The target is a UPF0175 family protein from Cyanobacteriota, or possibly one domain of it: MTMQLIIPDPVLEALRIPNQQVEQELLKELAIALYDREMLPFSKAAELAQMDKQEFSRIAAHRDISRRCTVTDVNGHPVYTCSE

The starting design is a 93-residue minibinder: SEILLVTIKIGDKIIRVPLSLEELRRLVKRKGRDTLTLLFNIVFNHNGEIVEVIVAVRLRLNKDGSFDVISVESSMIKGPKEELPVTVTVEAV

Predicted structure:
């Protein structure tokens, strides 16, 4: 099932978001909040944000709601990079 | 112990990531909760094919300062159609 959210006009007018980006930014902020609160699993939060999983993982780390590590081991010599 | 060793098994591949135990404890306490999320973006060679997997691990900080794994979610980004099972364990070293 699908639901829609209605944002009253006075609230929408008060938002400090460029008009052409409102829906995308609201979905991103909602996904981040729900993931941070452990109300959605990672894959569903990325889906809600309309982002691929690599992009969402970087945003989650940038927003300090997760610690992100990249591990590359294509030749038998693993390389690790973890964010602060 | 100052290291939390995170062992991630993806199919037959074993990845071990050492993390600072003290830093992880500081992150948990800074957020005002007892859980921490780790996101691993892992790229490796599987039977001649490059595989990319994102593994999301939730940890709980216990009162004795140790961590327990409370959930694991994996998402294959690039790789074979076959499902590769993923398990995660942690231990203080």
């Amino acid at each position: 099932m699908t639901m829609q959210l209605i944002i009253p006009d006075p609230v929408l007018e008060a938002l400090r978001i460029p008009n052409q980006q409102v829906e995308q930014e609201l979905l991103k902020e909602l996904a981040i909040a729900l993931y941070d609160r452990e109300m959605l699993p990672f894959s569903k939060a990325a889906e809600l944000a309309q982002m691929d999983k690599q992009e969402f993982s970087r945003i989650a780390a940038h927003r300090d709601i997760s610690r992100r590590c990249t591990v590359t081991d294509v030749n038998g010599h693993p390389v690790y990079t973890c964010s602060e | 112990s100052e290291i939390l060793l995170v062992t991630i098994k993806i199919g037959d591949k074993i990845i071990r990531v050492p993390l600072s135990l003290e830093e992880l404890r500081r992150l948990v306490k800074r957020k005002g909760r007892d859980t921490l999320t780790l996101l691993f973006n892992i790229v490796f060679n599987h039977n001649g094919e490059i595989v990319e997997v994102i593994v999301a691990v939730r940890l709980r900080l216990n009162k004795d300062g140790s961590f327990d794994v409370i959930s694991v979610e994996s998402s294959m980004i690039k790789g074979p159609k076959e499902e590769l099972p993923v398990t995660v364990t942690v231990e203080a070293v």

The site centres on a target strand running from R67 to D73, which pairs with the binder's third strand through backbone hydrogen bonds. Beside it, target helices present Y35, F42, K53, Q54 and S57, while the binder's first helix faces target D64 and R67. All structures and changes in binding here come from computation, not measurement. Each candidate is compared with the parent, the best design up to that point.

The first candidate is I54L, in the binder's fourth strand, where isoleucine rests against target F42, K53 and Q54. If this mutation is made, the binder is predicted to bind about equally well. Leucine keeps F42 and K53 and trades Q54 for S57, so either hydrophobic shape seems to fit. The parent stays.

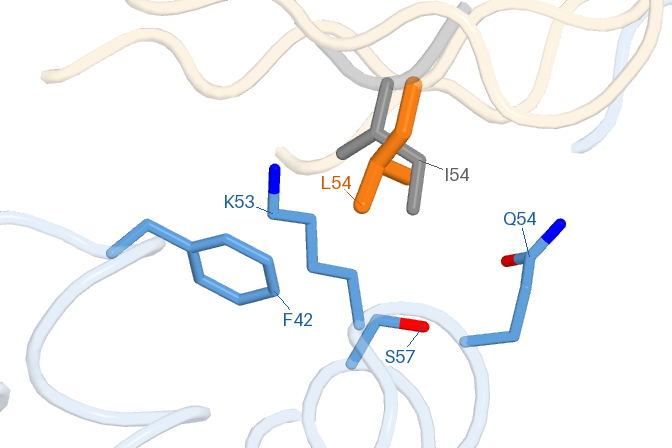
I54L beside target F42, K53, Q54 and S57, with the old side chain gray, the new one orange and target residues blue. Dashes in these pictures mark polar contacts in a single prediction; a bond that most other predictions lack is treated as absent in the text.

Next comes F44M/E73R. Binder F44 lies against target D73, while binder E73 hydrogen-bonds to the backbone of target F42 and S43 and to the S43 side chain. The binder bearing both mutations engages the target far less tightly in the prediction, with no reliable pose. Arginine cannot accept hydrogen bonds as glutamate does, which may matter, but either mutation could be responsible.

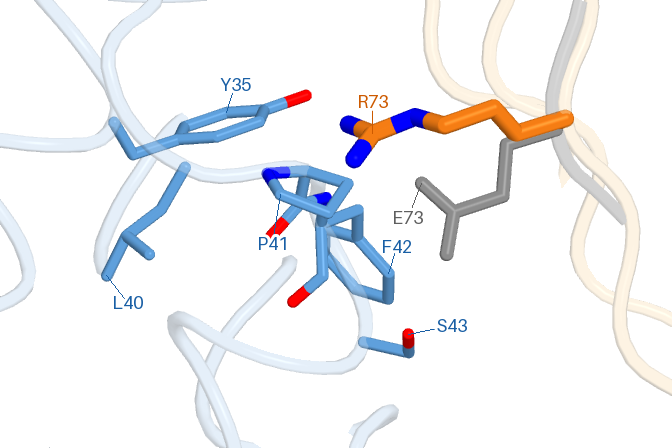
E73R overlaid on the parent's pose, near target P41, F42 and S43.

R58H changes a fourth-strand arginine that forms a salt bridge with target E38 and a hydrogen bond to the backbone of target Y35. Predicted binding goes down sharply, and no dependable complex emerges. The lost contacts or an awkwardly fitting ring could be the cause.

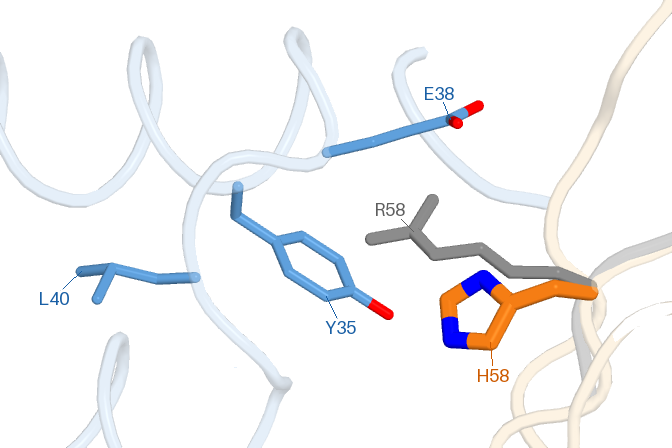
R58H placed on the parent's pose, with target Y35, E38 and L40.

I42E alters the binder's pairing strand, where isoleucine leans on target V71. With this mutation, modelled binding weakens greatly and the binder has no convincing placement. A charge against valine is a plausible reason, since a carboxylate would shed water there and get little in return.

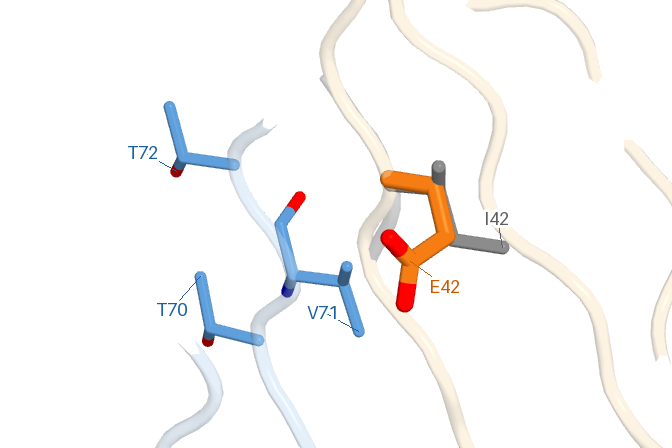
I42E superimposed on the parent's pose, by target T70, V71 and T72.

E23D shortens a first-helix glutamate that forms a salt bridge with target R67 and sits near the like charge of target E84. The models suggest the binder may well bind just as before. Aspartate only grazes R67, so the bridge may be worth little, or its loss may be offset by less repulsion from E84. The mutation is not kept.

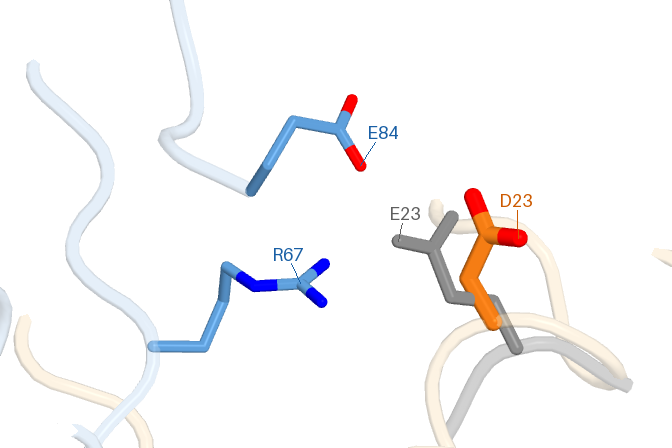
E23D with target R67 and E84.

One turn along the same helix, L27R replaces a leucine that touches target R67. This variant is predicted to bind more avidly than the parent. Arginine still lies along R67, despite their like charges, and adds a salt bridge to target D64 and hydrogen bonds to the backbone of target S66 and E84. Its long stem probably preserves the packing while its tip reaches polar partners that leucine cannot use. This becomes the parent.

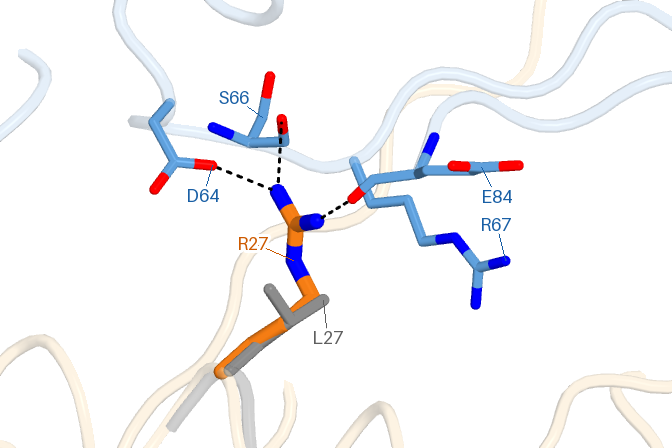
L27R among target D64, S66, R67 and E84.

V43T falls in the pairing strand, where valine's backbone bonds to target V71 and D73. With the mutation made, the binder is expected to bind about equally well. Threonine has the same strand-friendly branched shape and keeps those bonds. The parent is unchanged.

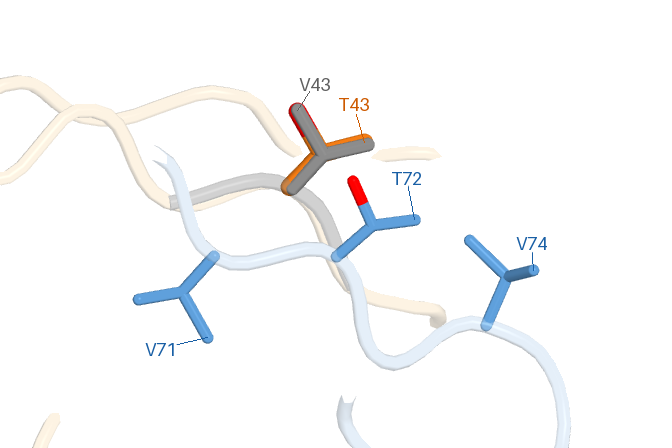
V43T next to target V71, T72 and V74.

N41D changes an asparagine whose backbone pairs with target C69 and V71. The binder bearing it engages the target more tightly than the parent in the prediction. Aspartate keeps the pairing, touches target T70 and forms a salt bridge with target R68. The likely benefit is a complementary charge with almost no change in size. N41D joins L27R in the parent.

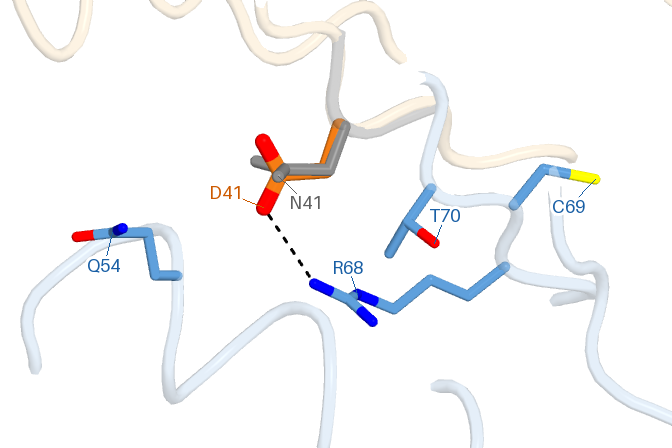
N41D with target Q54, R68, C69 and T70.

L39H replaces a leucine nestled among target F42, S57, S66 and R68, its backbone paired with target R67 and C69. Computed binding drops steeply, leaving no trustworthy pose. Histidine is more polar and rigid than leucine and may be harder to seat, though there are no dependable contacts to show this.

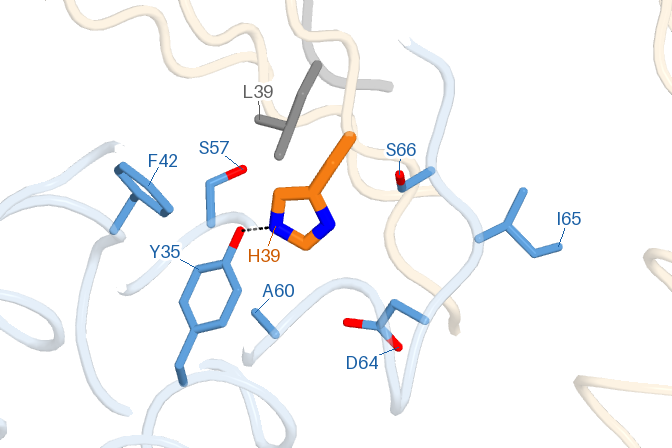
L39H amid target Y35, F42, S57 and S66.

E23D/L39H combines the shorter acid, where glutamate bridges to target R67, with histidine in that same leucine pocket. Predicted binding weakens greatly, again without a settled pose. L39H alone gave a similar loss, and E23D does nothing to rescue it.

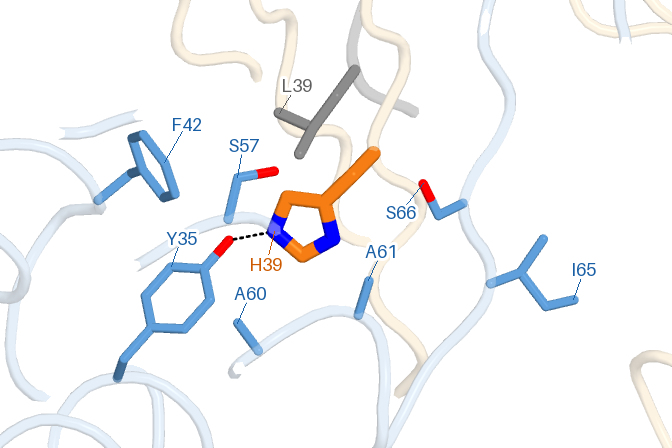
L39H in the double mutant, with target Y35, F42, S57 and S66.

V43T returns on the current parent, where valine still pairs with target V71 and D73. By the prediction, the binder may well bind just as before. The backbone bonds survive once more, and the mutation is set aside.

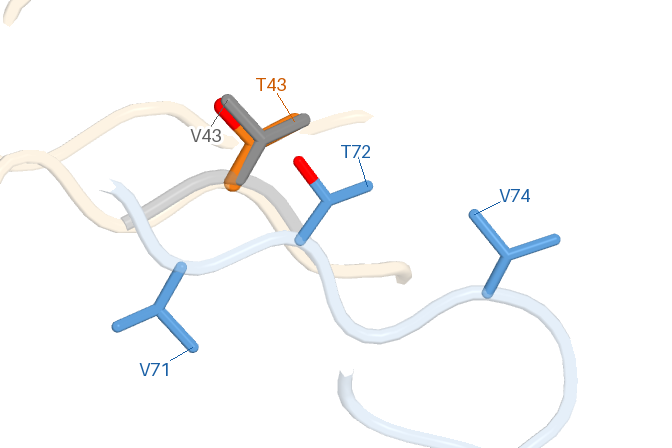
V43T alongside target V71, T72 and V74.

E23D is also retried alone, replacing the glutamate that pairs with target R67. The variant is predicted to bind about as well as the parent. This time aspartate keeps the salt bridge, although binder R27 loses its bond to the backbone of target S66. Either acid seems adequate, and glutamate stays.

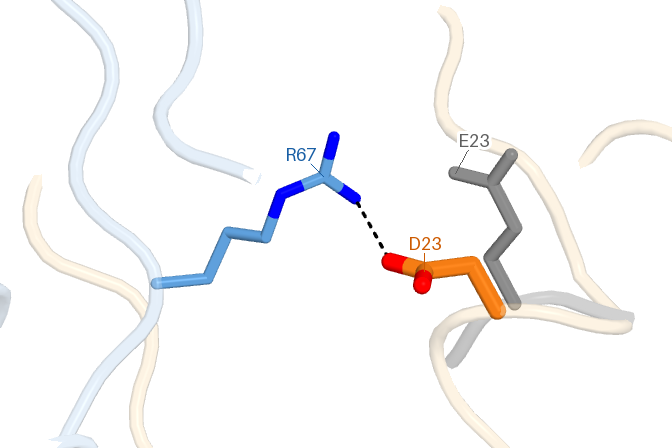
E23D facing target R67.

F40L shrinks a pairing-strand side chain that rests on target C69. If it is made, the binder is expected to bind about equally well. Leucine covers C69 too, which suggests that the aromatic ring is dispensable. The parent keeps F40.

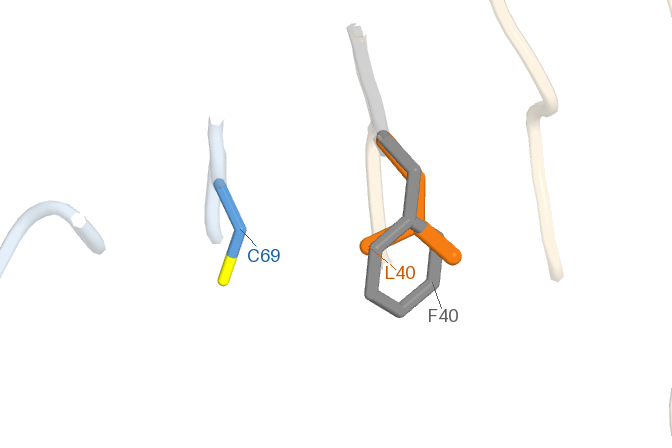
F40L against target C69.

R27E/L38A changes binder R27, which bridges to target D64 and bonds to the backbone of target D64 and S66, and binder L38, which only brushes target R67. The double mutant engages the target far less tightly in the model. Glutamate loses the arginine's bonds and merely skims S66, while alanine stays marginal to R67. Reversing the charge near D64 is a plausible cause, but the smaller residue at 38 could also loosen the binder's own packing, and the two effects cannot be separated.

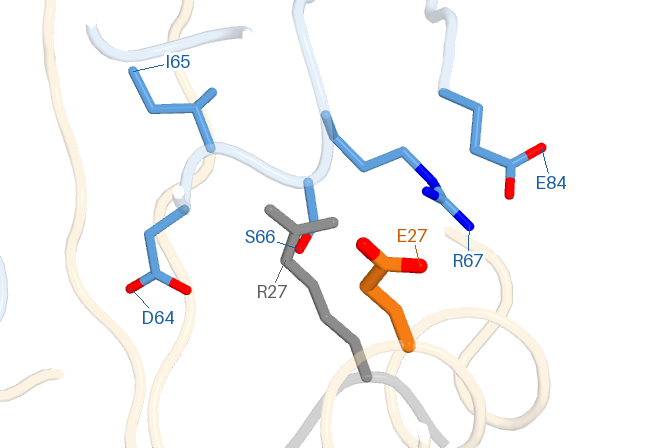
R27E near target D64, S66, R67 and E84.

L39H/V43T changes both the leucine lodged among target F42, S57, S66 and R68 and the valine paired with target V71 and D73. Predicted binding goes up. Histidine retains the leucine's contacts, adds packing with target Y35 and hydrogen-bonds to target Y35, S57 and S66, while threonine keeps the strand pairing. A polar ring plausibly suits this hydroxyl-lined pocket once it is seated.

Yet on this same parent, L39H alone was a large predicted loss and V43T alone was neutral. The gain belongs to the pair, and the contacts do not explain why histidine needs threonine. Both mutations enter the parent.

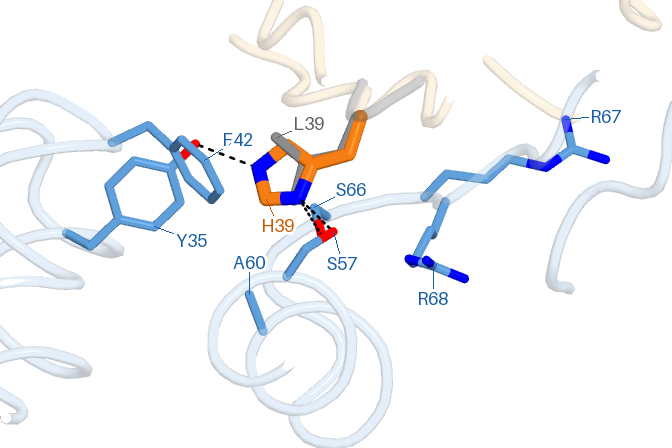
L39H in the L39H/V43T candidate, with target Y35, F42, S57, S66 and R68.

L24F enlarges a first-helix leucine that has only a glancing contact with target R67. Modelled binding holds about steady. Phenylalanine finds no lasting partner on the target, so the position seems peripheral, and the mutation is dropped.

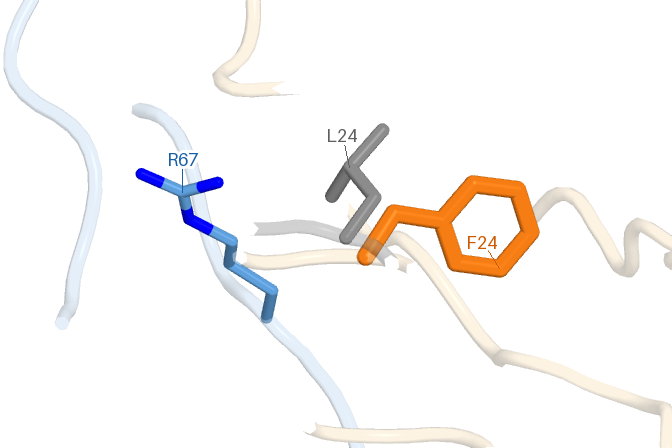
L24F and target R67.

R58V removes the arginine that now lies against target Y35 and E38 and bonds to the Y35 backbone. The binder may well bind just as before, according to the prediction. Valine scarcely reaches E38, so the arginine's contacts look optional here. The earlier loss with R58H may therefore reflect histidine itself or the different parent. R58 stays.

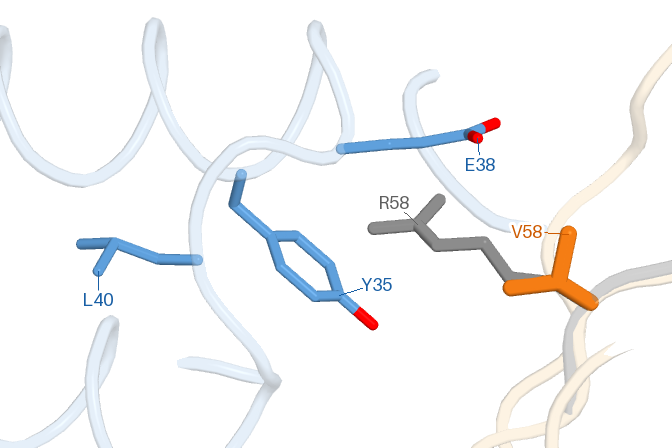
R58V near target Y35, E38 and L40.

D41P replaces the aspartate that bridges to target R68 and pairs with target C69 and V71. The variant is predicted to bind far less avidly than the parent, and no credible pose is found. Proline lacks both the charge and a backbone NH. Since uncharged asparagine was workable here, disrupted strand pairing is the likelier reason.

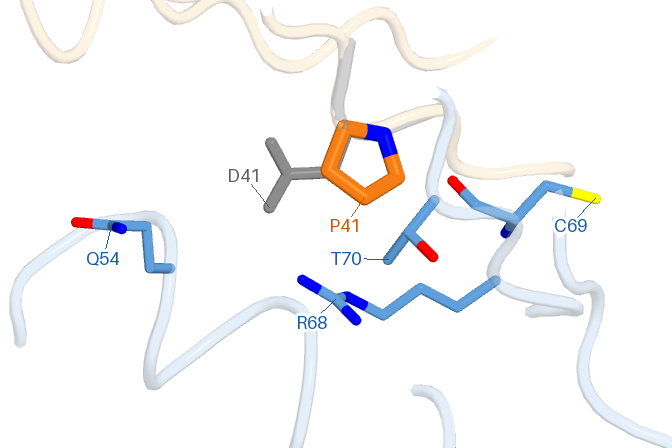
D41P laid over the parent's pose, with target Q54, R68, C69 and T70.

The best design overall carries L27R/L39H/N41D/V43T. It is predicted to bind far better than the starting design, with a confidently modelled interface.

Its sequence is: SEILLVTIKIGDKIIRVPLSLEELRRRVKRKGRDTLTLHFDITFNHNGEIVEVIVAVRLRLNKDGSFDVISVESSMIKGPKEELPVTVTVEAV

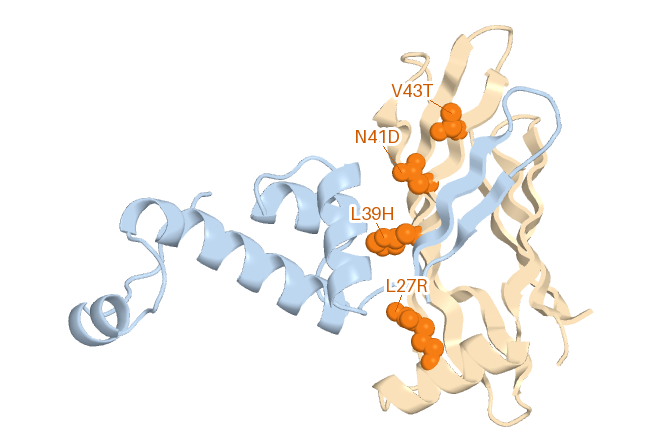
The final complex, with the target pale blue, the binder pale orange and side chains that differ from the start as orange spheres.

For this target, the predictions favor a binder built around an unbroken strand, positions 37 to 43, paired with target R67 to D73. Along it they favor aspartate at binder 41 to meet target R68, and hydrophobic residues at 40 and 42 to cover target C69 and V71. Histidine at binder 39 suits the pocket of target Y35, S57 and S66, but it is favored only with threonine at 43. With valine there, leucine is the better choice.

On the flanks, the models favor arginine at binder 27, reaching target D64 and the nearby backbone. Binder 54 takes isoleucine or leucine against target F42, binder 23 takes either acid, and binder 24 and 58 have some latitude. Binder F44 and E73 are best retained, having been changed only together and at a large predicted cost. The predictions argue against proline at 41, glutamate at 42, the R27E/L38A pair and, at least in the starting design, histidine at 58.